# Editing a minibinder against arylesterase from Acidobacteriaceae

Target arylesterase: MRRHVPAIFIRSKAGILAALLAGCSTLPASAQHKPSAPRTQTVVCFGDSLTAGYGAAPGTSYPDFLRKALEAASYHATILNQGISGNTTKDGVSRVANIIAEHPSLVLLEFGANDGLRGQPVDGIQRNLVTMIEALQHAHIKVLLLGMQLPPNLGPDYVKPFDAMYPALAARYKLRLVPFLLKDVYGHDELMSADSMHPNGAGYAQVARNVLPFVEPLLEK

Starting binder: MKVKLEYKNAEDLREKAEEKYKELLEEYEKEKDEPGAKEKYRDKLMEIAEEYKKEYKKEKKEDPGNKELDIQYEKFKDFFIKHSPLH

Folding the sequences together gives this model.
């Protein structure tokens, strides 16, 4: 279906080796008949401010830390940050076709917090998530669902059905689920921005650690 | 510096921060259709939270046993979560 990015750009390491050999009489016999170079797979982080990295310096979002961790574990993946602060699930529906056009191998789907904080009807939020999940699966894109939990001060009658959406959707569509994206981050002032809602840079590093074990099984080395 | 909080006690600190927060939201409503308005006002609201946290830490350092500071700070965190349409 989709072409691997040009194998030629990988030559930078082979070029360095050739320069070190100085002789340059070594035929690059491997360049044209090499079995297969590792394919670069694209992971799109699709979400709101928690994906965009709001509250932290540029380069310290959870997708930034996830990219570094995957590189350290020898995965060959391009990480695209498609987070937009303030986005709701309705906004996600309006953008999902653009995500599909990037031809990702994997989408990390992260929406719902803004809907919940605004008190939007849970069934409507769930329908929007269904629309995005089905669109992505119809395009044969793997989906990792990033689970959200609302602050308990919004009341149990709203919070319980909101929080329950994520495991229910994961079960229905057979998705892997990060049960709570902000696990070990929310409520830890040293990992939160001053608004007590968004992580700081150190907090986004912990968010990436929460996510990484769920991403690795969905990627190829 | 855009935000300075002048206060007499822990409760007044919270009330002053919430007042400035509400004033910014009224300004936002007048500009909400302009490009970049959500981002601009989201950042201005964060500045209020940063100033409060700075003053809270300063007061706690001077009086670590002052539980009223903690009570009011928790109230502000709850207020911020519940009342921001810009997150």
């Amino acid at each position: 279906m989709r072409r691997h990015v040009p194998a030629i750009f990988i030559r930078s390491k082979a070029g360095i080796l050739a320069a070190l050999l100085a002789g340059c009489s070594t035929l690059p016999a491997s360049a044209q008949h090499k079995p297969s170079a590792p394919r670069t797979q694209t992971v799109v982080c699709f979400g709101d401010s928690l994906t965009a990295g709001y509250g932290a310096a540029p380069g310290t979002s959870y997708p930034d830390f996830l990219r570094k961790a995957l590189e350290a574990a020898s995965y060959h993946a391009t990480i695209l940050n498609q987070g937009i602060s303030g986005n709701t699930t309705k906004d996600g529906v309006s953008r999902v076709a653009n995500i599909i056009a990037e031809h990702p191998s994997l989408v990390l789907l992260e929406f719902g917090a803004n809907d919940g904080l605004r008190g939007q009807p849970v069934d409507g939020i769930q329908r929007n998530l269904v629309t995005m999940i089905e669109a992505l699966q119809h395009a044969h894109i793997k989906v990792l669902l990033l689970g959200m939990q609302l602050p308990p001060n919004l009341g149990p009658d709203y919070v319980k059905p909101f929080d329950a959406m994520y495991p229910a959707l994961a079960a229905r569509y057979k998705l892997r689920l990060v049960p709570f994206l902000l696990k070990d981050v929310y409520g830890h002032d040293e990992l939160m921005s001053a608004d007590s809602m968004h992580p700081n840079g150190a907090g986004y590093a912990q968010v990436a650690r929460n996510v990484l074990p769920f991403v690795e099984p969905l990627l190829e080395k | 510096m855009k935000v300075k909080l002048e206060y007499k006690n822990a409760e007044d600190l919270r009330e002053k921060a919430e007042e400035k927060y509400k004033e910014l939201l009224e300004e936002y409503e007048k500009e909400k259709d302009e490009p970049g308005a959500k981002e601009k006002y989201r950042d201005k609201l964060m500045e209020i939270a940063e100033e409060y946290k700075k003053e809270y830490k300063k007061e706690k350092k001077e009086d670590p046993g002052n539980k009223e500071l903690d009570i009011q700070y928790e109230k502000f965190k709850d207020f911020f979560i519940k009342h921001s349409p810009l997150h």

All structures and binding effects described here are computed predictions, not measurements.

## 1. Candidate K77F+K82L+H87L

The predicted consequence of K77F+K82L+H87L is greatly weakened binding. In the starting binder, K77 forms a salt bridge with target D189, while K82 and H87 hydrogen-bond to target N153 and N114. The candidate has no reliable pose. Phenylalanine and leucine cannot reproduce the lysines' polar bonds, which may explain the decline.

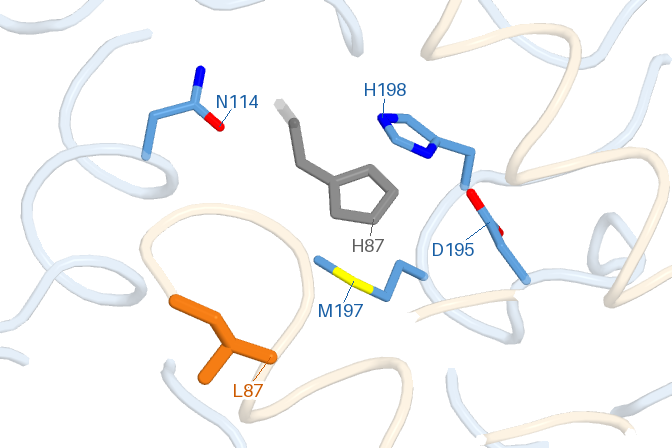
H87L is overlaid on the parent pose near target N114, M197 and H198, with the old side chain gray, the new one orange and target residues blue. Each close-up shows one of several predicted models, with close polar atoms joined by dashes; only those that persist from model to model count as bonds in the text.

## 2. Candidate A49Q+K53Y+F80H

Predicted affinity following A49Q+K53Y+F80H turns out much lower. In the parent sequence, A49 and K53 on helix 2 rest against target A194, and F80 on helix 3 meets target D195 and M197. The candidate's placement is uncertain, but larger side chains may crowd A194.

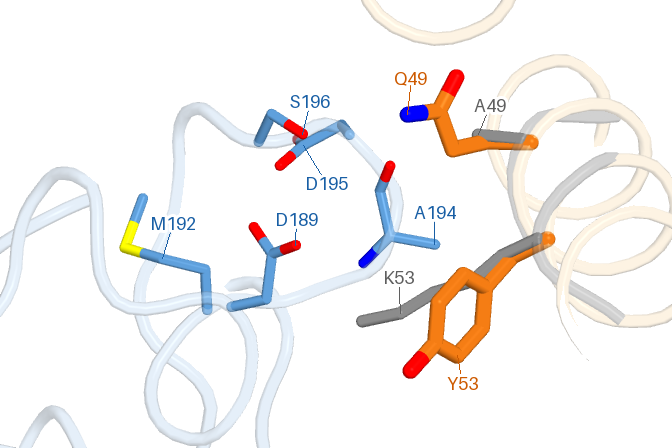
K53Y and A49Q are overlaid on the parent pose near target D189, A194 and D195.

## 3. Candidate K38E+Y56W+Y73H+H87L

Assessed against the target, K38E+Y56W+Y73H+H87L is predicted to bind more strongly than the parent sequence. K38E removes a positive charge near target R118, plausibly easing repulsion. L87, in the terminal loop, keeps the backbone bond to target N114 and the M197 contact, adds a backbone bond with G86, and reaches L117 and H198.

Binder W56 makes no lasting contact, and H73 only grazes target D189. Binder M46 loses target A194, and K82 loses its bond to N153. All four edits carry forward, with none individually credited.

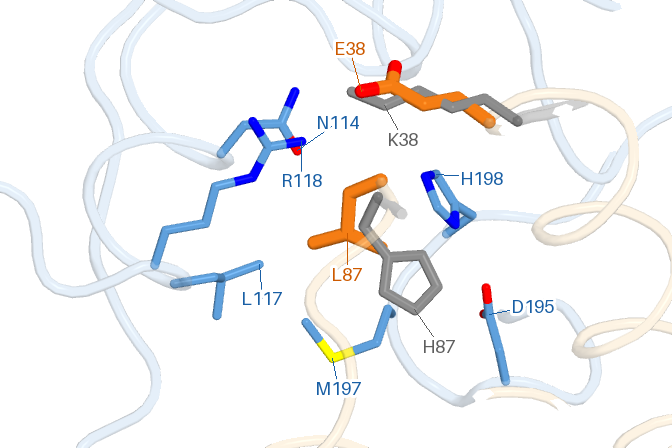
H87L and K38E are shown with target N114, L117, R118, M197 and H198.

## 4. Candidate A49D+F80Y

For A49D+F80Y, the predicted binding call is sharply weakened relative to the parent sequence. Binder A49 and F80 both adjoin target D195. No dependable pose emerges, but an aspartate at 49 would plausibly repel that acid.

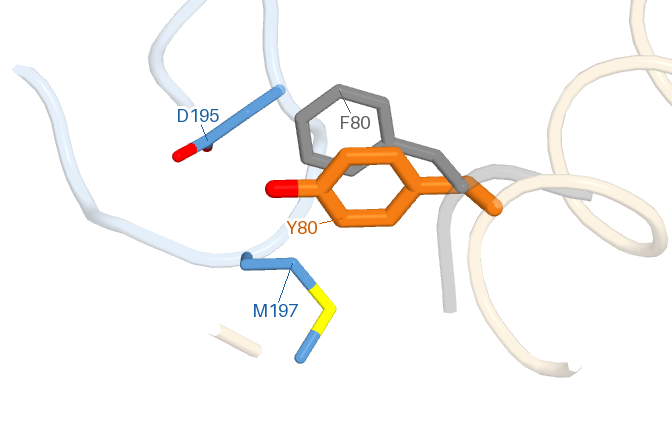
F80Y is overlaid on the parent pose beside target D195 and M197.

## 5. Candidate S84P+P85E

Variant S84P+P85E has higher predicted affinity than the parent sequence. Binder S84 has no lasting contact, whereas P84 lies against target L117 and R118. E85 retains the backbone bond that P85 makes to R118. The new proline's nonpolar surface may outweigh the hydrogen bonds lost from binder D43 to target Y54 and from binder L87 to target G86 and N114. Both edits carry forward.

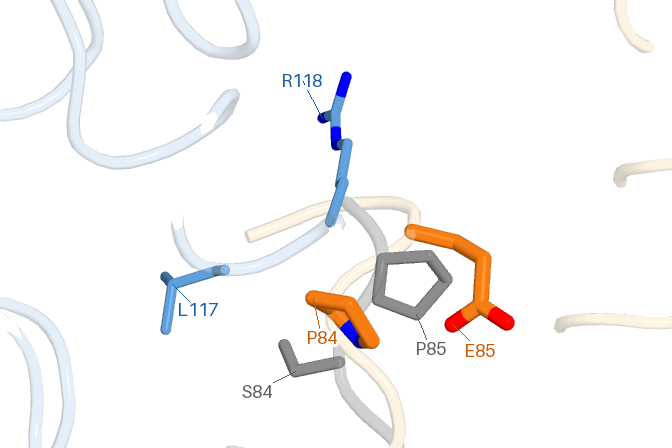
S84P and P85E are shown with target L117 and R118.

## 6. Candidate Y41F+A49P+F80K+L87F

The computed consequence of Y41F+A49P+F80K+L87F is far weaker binding. In the parent sequence, Y41 has no stable target contact, A49 meets target A194, F80 meets D195, and L87 meets M197 and H198. The candidate cannot be placed reliably. Proline at 49 may distort helix 2, although the other edits could contribute.

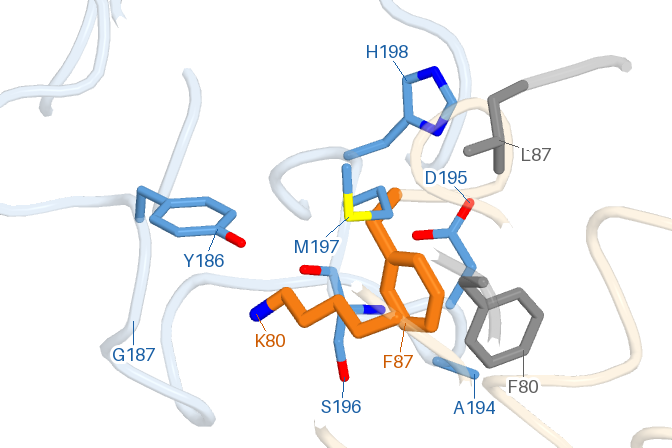
L87F and F80K are overlaid on the parent pose near target D195, M197 and H198.

## 7. Candidate R42L+M46L+E50Q+F80Y

Modelled affinity following R42L+M46L+E50Q+F80Y is much lower. Binder R42 has a backbone-mediated hydrogen bond with target Y54 and lies along Y54 and S85. Binder M46 spans target Y54 and D195, E50 meets A194, and F80 meets D195. The new pose is uncertain, but shorter, branched leucines may fit poorly around Y54.

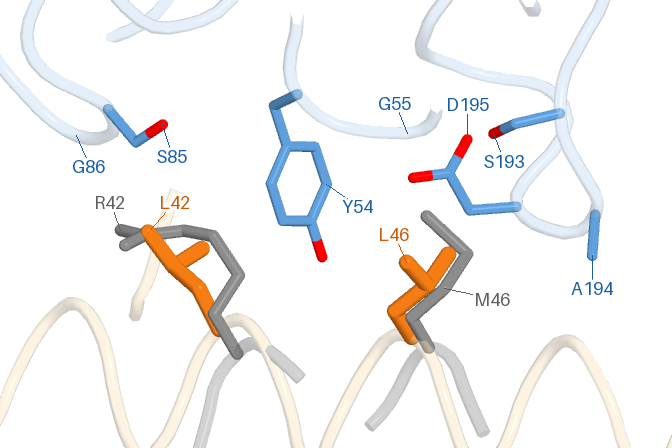
R42L and M46L are shown with target Y54, S85 and D195.

## 8. Candidate A10P+E62K+F80I

The A10P+E62K+F80I variant is expected to bind the target more strongly than the parent sequence. Positions 10 and 62, on helices 1 and 2, stay off the interface. I80 only brushes target D195 and M197, while binder D43 regains its bond to target Y54 and A49 reaches D195. A smaller residue at 80 may let helix 2 settle closer, though the distant edits could also matter. All three carry forward.

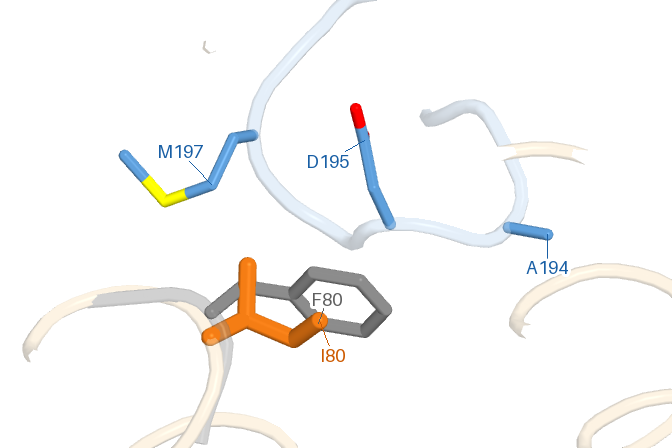
F80I is shown with target A194, D195 and M197.

## 9. Candidate K77T+I81F

For K77T+I81F, the computed call is much weaker binding than the parent sequence. T77 loses the salt bridge to target D189 and scarcely reaches S196. F81 keeps target P151 and M197 but trades L154 for Y186, and binder L87 loses target H198. Both the missing charge pair and the bulky ring are plausible causes.

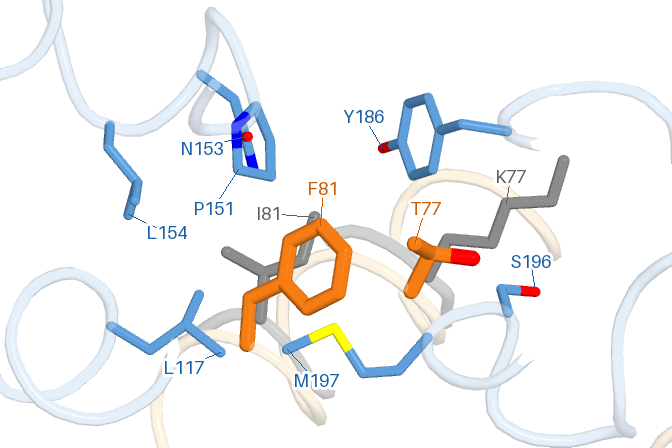
I81F and K77T are shown with target P151, L154, Y186, S196 and M197.

## 10. Candidate R42Y+M46K+E50Y+H73K

Variant R42Y+M46K+E50Y+H73K has far lower predicted affinity than the parent sequence. Three edits replace helix 2 residues that cover target Y54, S85 and S193 to D195, while H73 only skims target D189. Without a trustworthy pose, disruption of that helix face remains an inference.

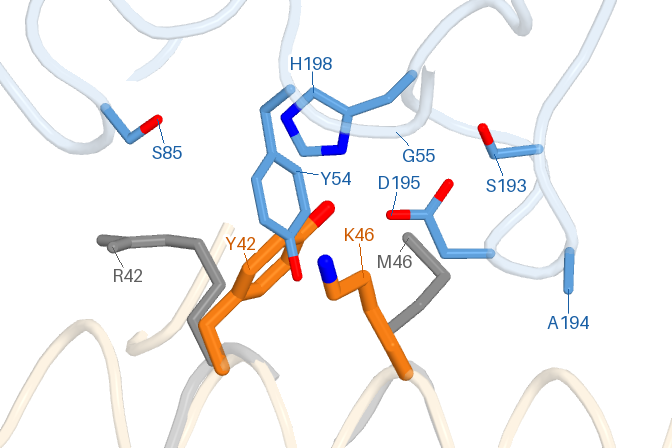
R42Y and M46K are overlaid on the parent pose near target Y54, S85 and D195.

## 11. Candidate E50N+K77R+E85R+L87M

The expected consequence of E50N+K77R+E85R+L87M is greatly weakened binding. R77 preserves the salt bridge to target D189, and R85 keeps the backbone bond to R118. However, N50 hardly reaches target A194, M87 exchanges H198 for L117, and binder A49 loses D195. Looser helix 2 contact and a positive charge near R118 may both count against it.

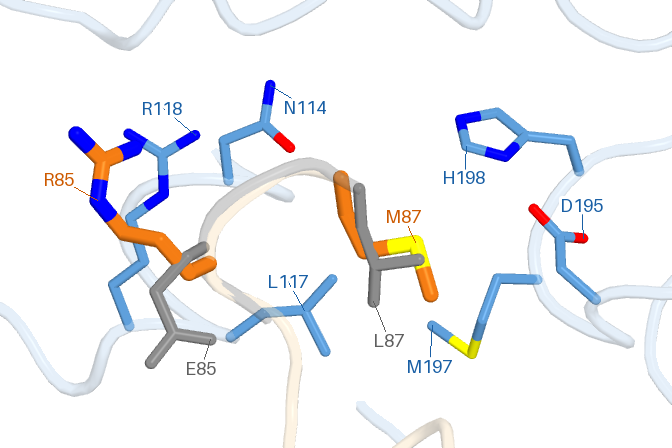
L87M and E85R are shown with target L117, R118, M197 and H198.

## 12. Candidate E38K+M46Q+D78E+E85P

Computed affinity following E38K+M46Q+D78E+E85P turns out much lower. K38 again puts a positive charge near target R118, P85 loses the backbone bond to R118, and E78 loses the hydrogen bond to N153. Q46 gains a bond to target D195 but leaves S193, and binder R42 and D43 both lose their bonds to target Y54. The new bond apparently cannot offset these losses.

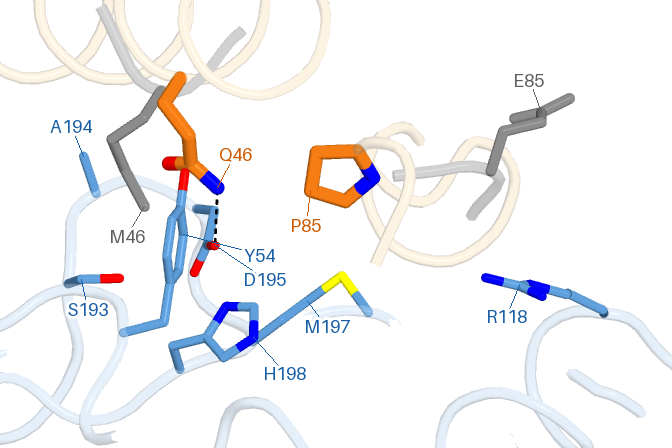
M46Q and E85P are shown with target Y54, R118, D195 and M197.

## 13. Candidate R42Q+M46Y+I81F+P84D

The R42Q+M46Y+I81F+P84D variant is predicted to bind far less strongly than the parent sequence. It alters both the pair resting on target Y54 and the nonpolar contacts of binder I81 with target P151, L154 and M197, and of P84 with L117 and R118. No reliable pose is available to separate these effects.

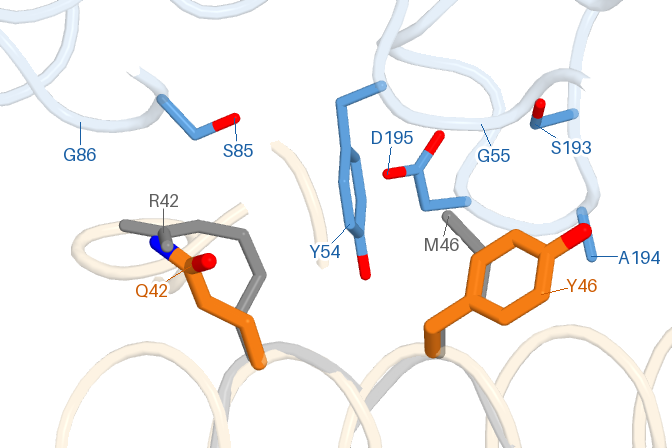
M46Y and R42Q are overlaid on the parent pose near target Y54, S85 and D195.

## 14. Candidate E6D+K53L+E55Q+L87S

For E6D+K53L+E55Q+L87S, predicted binding is about unchanged relative to the parent sequence. Positions 6 and 55 stay off the interface, and L53 keeps the contact with target A194. S87 gives up target H198 but retains M197 and hydrogen-bonds to N114 and R118, suggesting that polar bonds can substitute for leucine's bulk here. These edits are not carried forward.

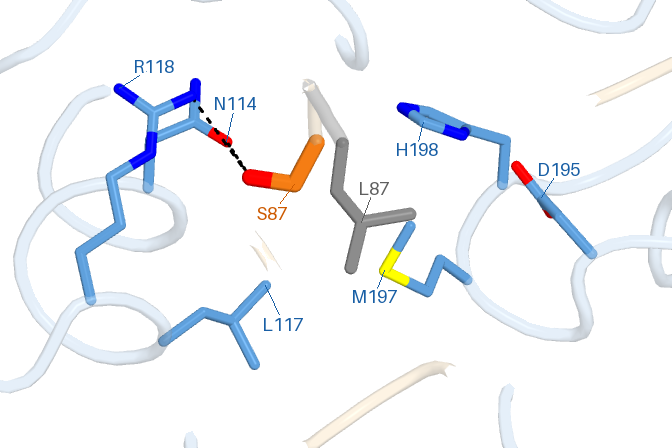
L87S is shown with target N114, R118, M197 and H198.

## 15. Candidate E50L+K77R+D78N

Variant E50L+K77R+D78N has much lower predicted affinity than the parent sequence. L50 still meets target A194, and N78 still bonds to N153. R77 loses the salt bridge to target D189, which binder K53 takes up, and M46 loses target S193. These modest shifts do not clearly explain so large a drop.

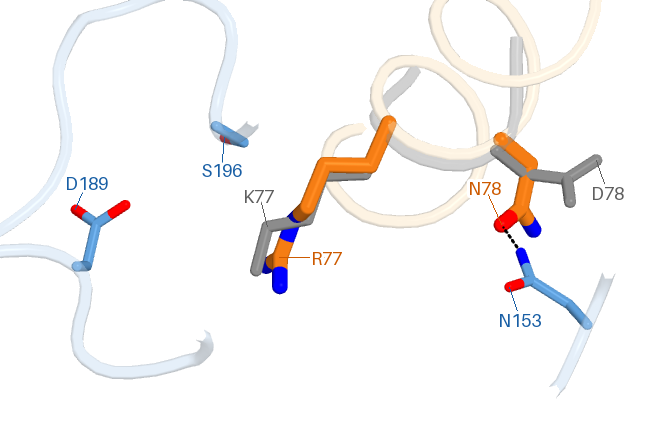
K77R and D78N are shown with target N153, D189 and S196.

## Final design

Candidate 8 is the best overall, with a confidently modelled interface and far stronger predicted binding than the starting binder. It carries A10P+K38E+Y56W+E62K+Y73H+F80I+S84P+P85E+H87L.

Final sequence: MKVKLEYKNPEDLREKAEEKYKELLEEYEKEKDEPGAEEKYRDKLMEIAEEYKKEWKKEKKKDPGNKELDIQHEKFKDFIIKHPELL

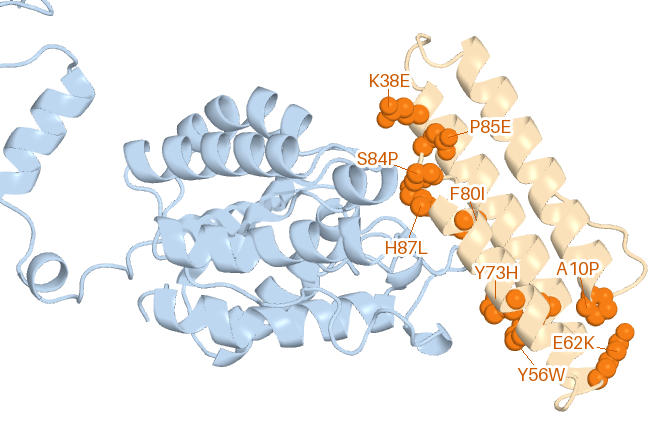
The final complex shows the target in pale blue and the binder in pale orange, with side chains changed from the start as orange spheres.

## What the target favors

Because edits come in groups, these preferences are inferences. On binder helix 2, the predictions favor long R42 and M46 side chains against target Y54, with D43 hydrogen-bonding to it. They also favor a small A49 beside target A194 and D195, and E50 against A194, where either lysine or leucine at 53 can join it.

On helix 3, they favor lysine at 77 for target D189, aspartate at 78 for N153, isoleucine at 80, and aliphatic I81 against P151, L154 and M197. In the terminal loop, they favor P84 against target L117 and R118, a backbone bond from position 85 to R118, and leucine or serine at 87 beside M197.

The predictions argue against positive charge near target R118, an aromatic ring at binder position 81, and replacing binder R42, M46, A49, E50, K77 or D78, even with similar residues.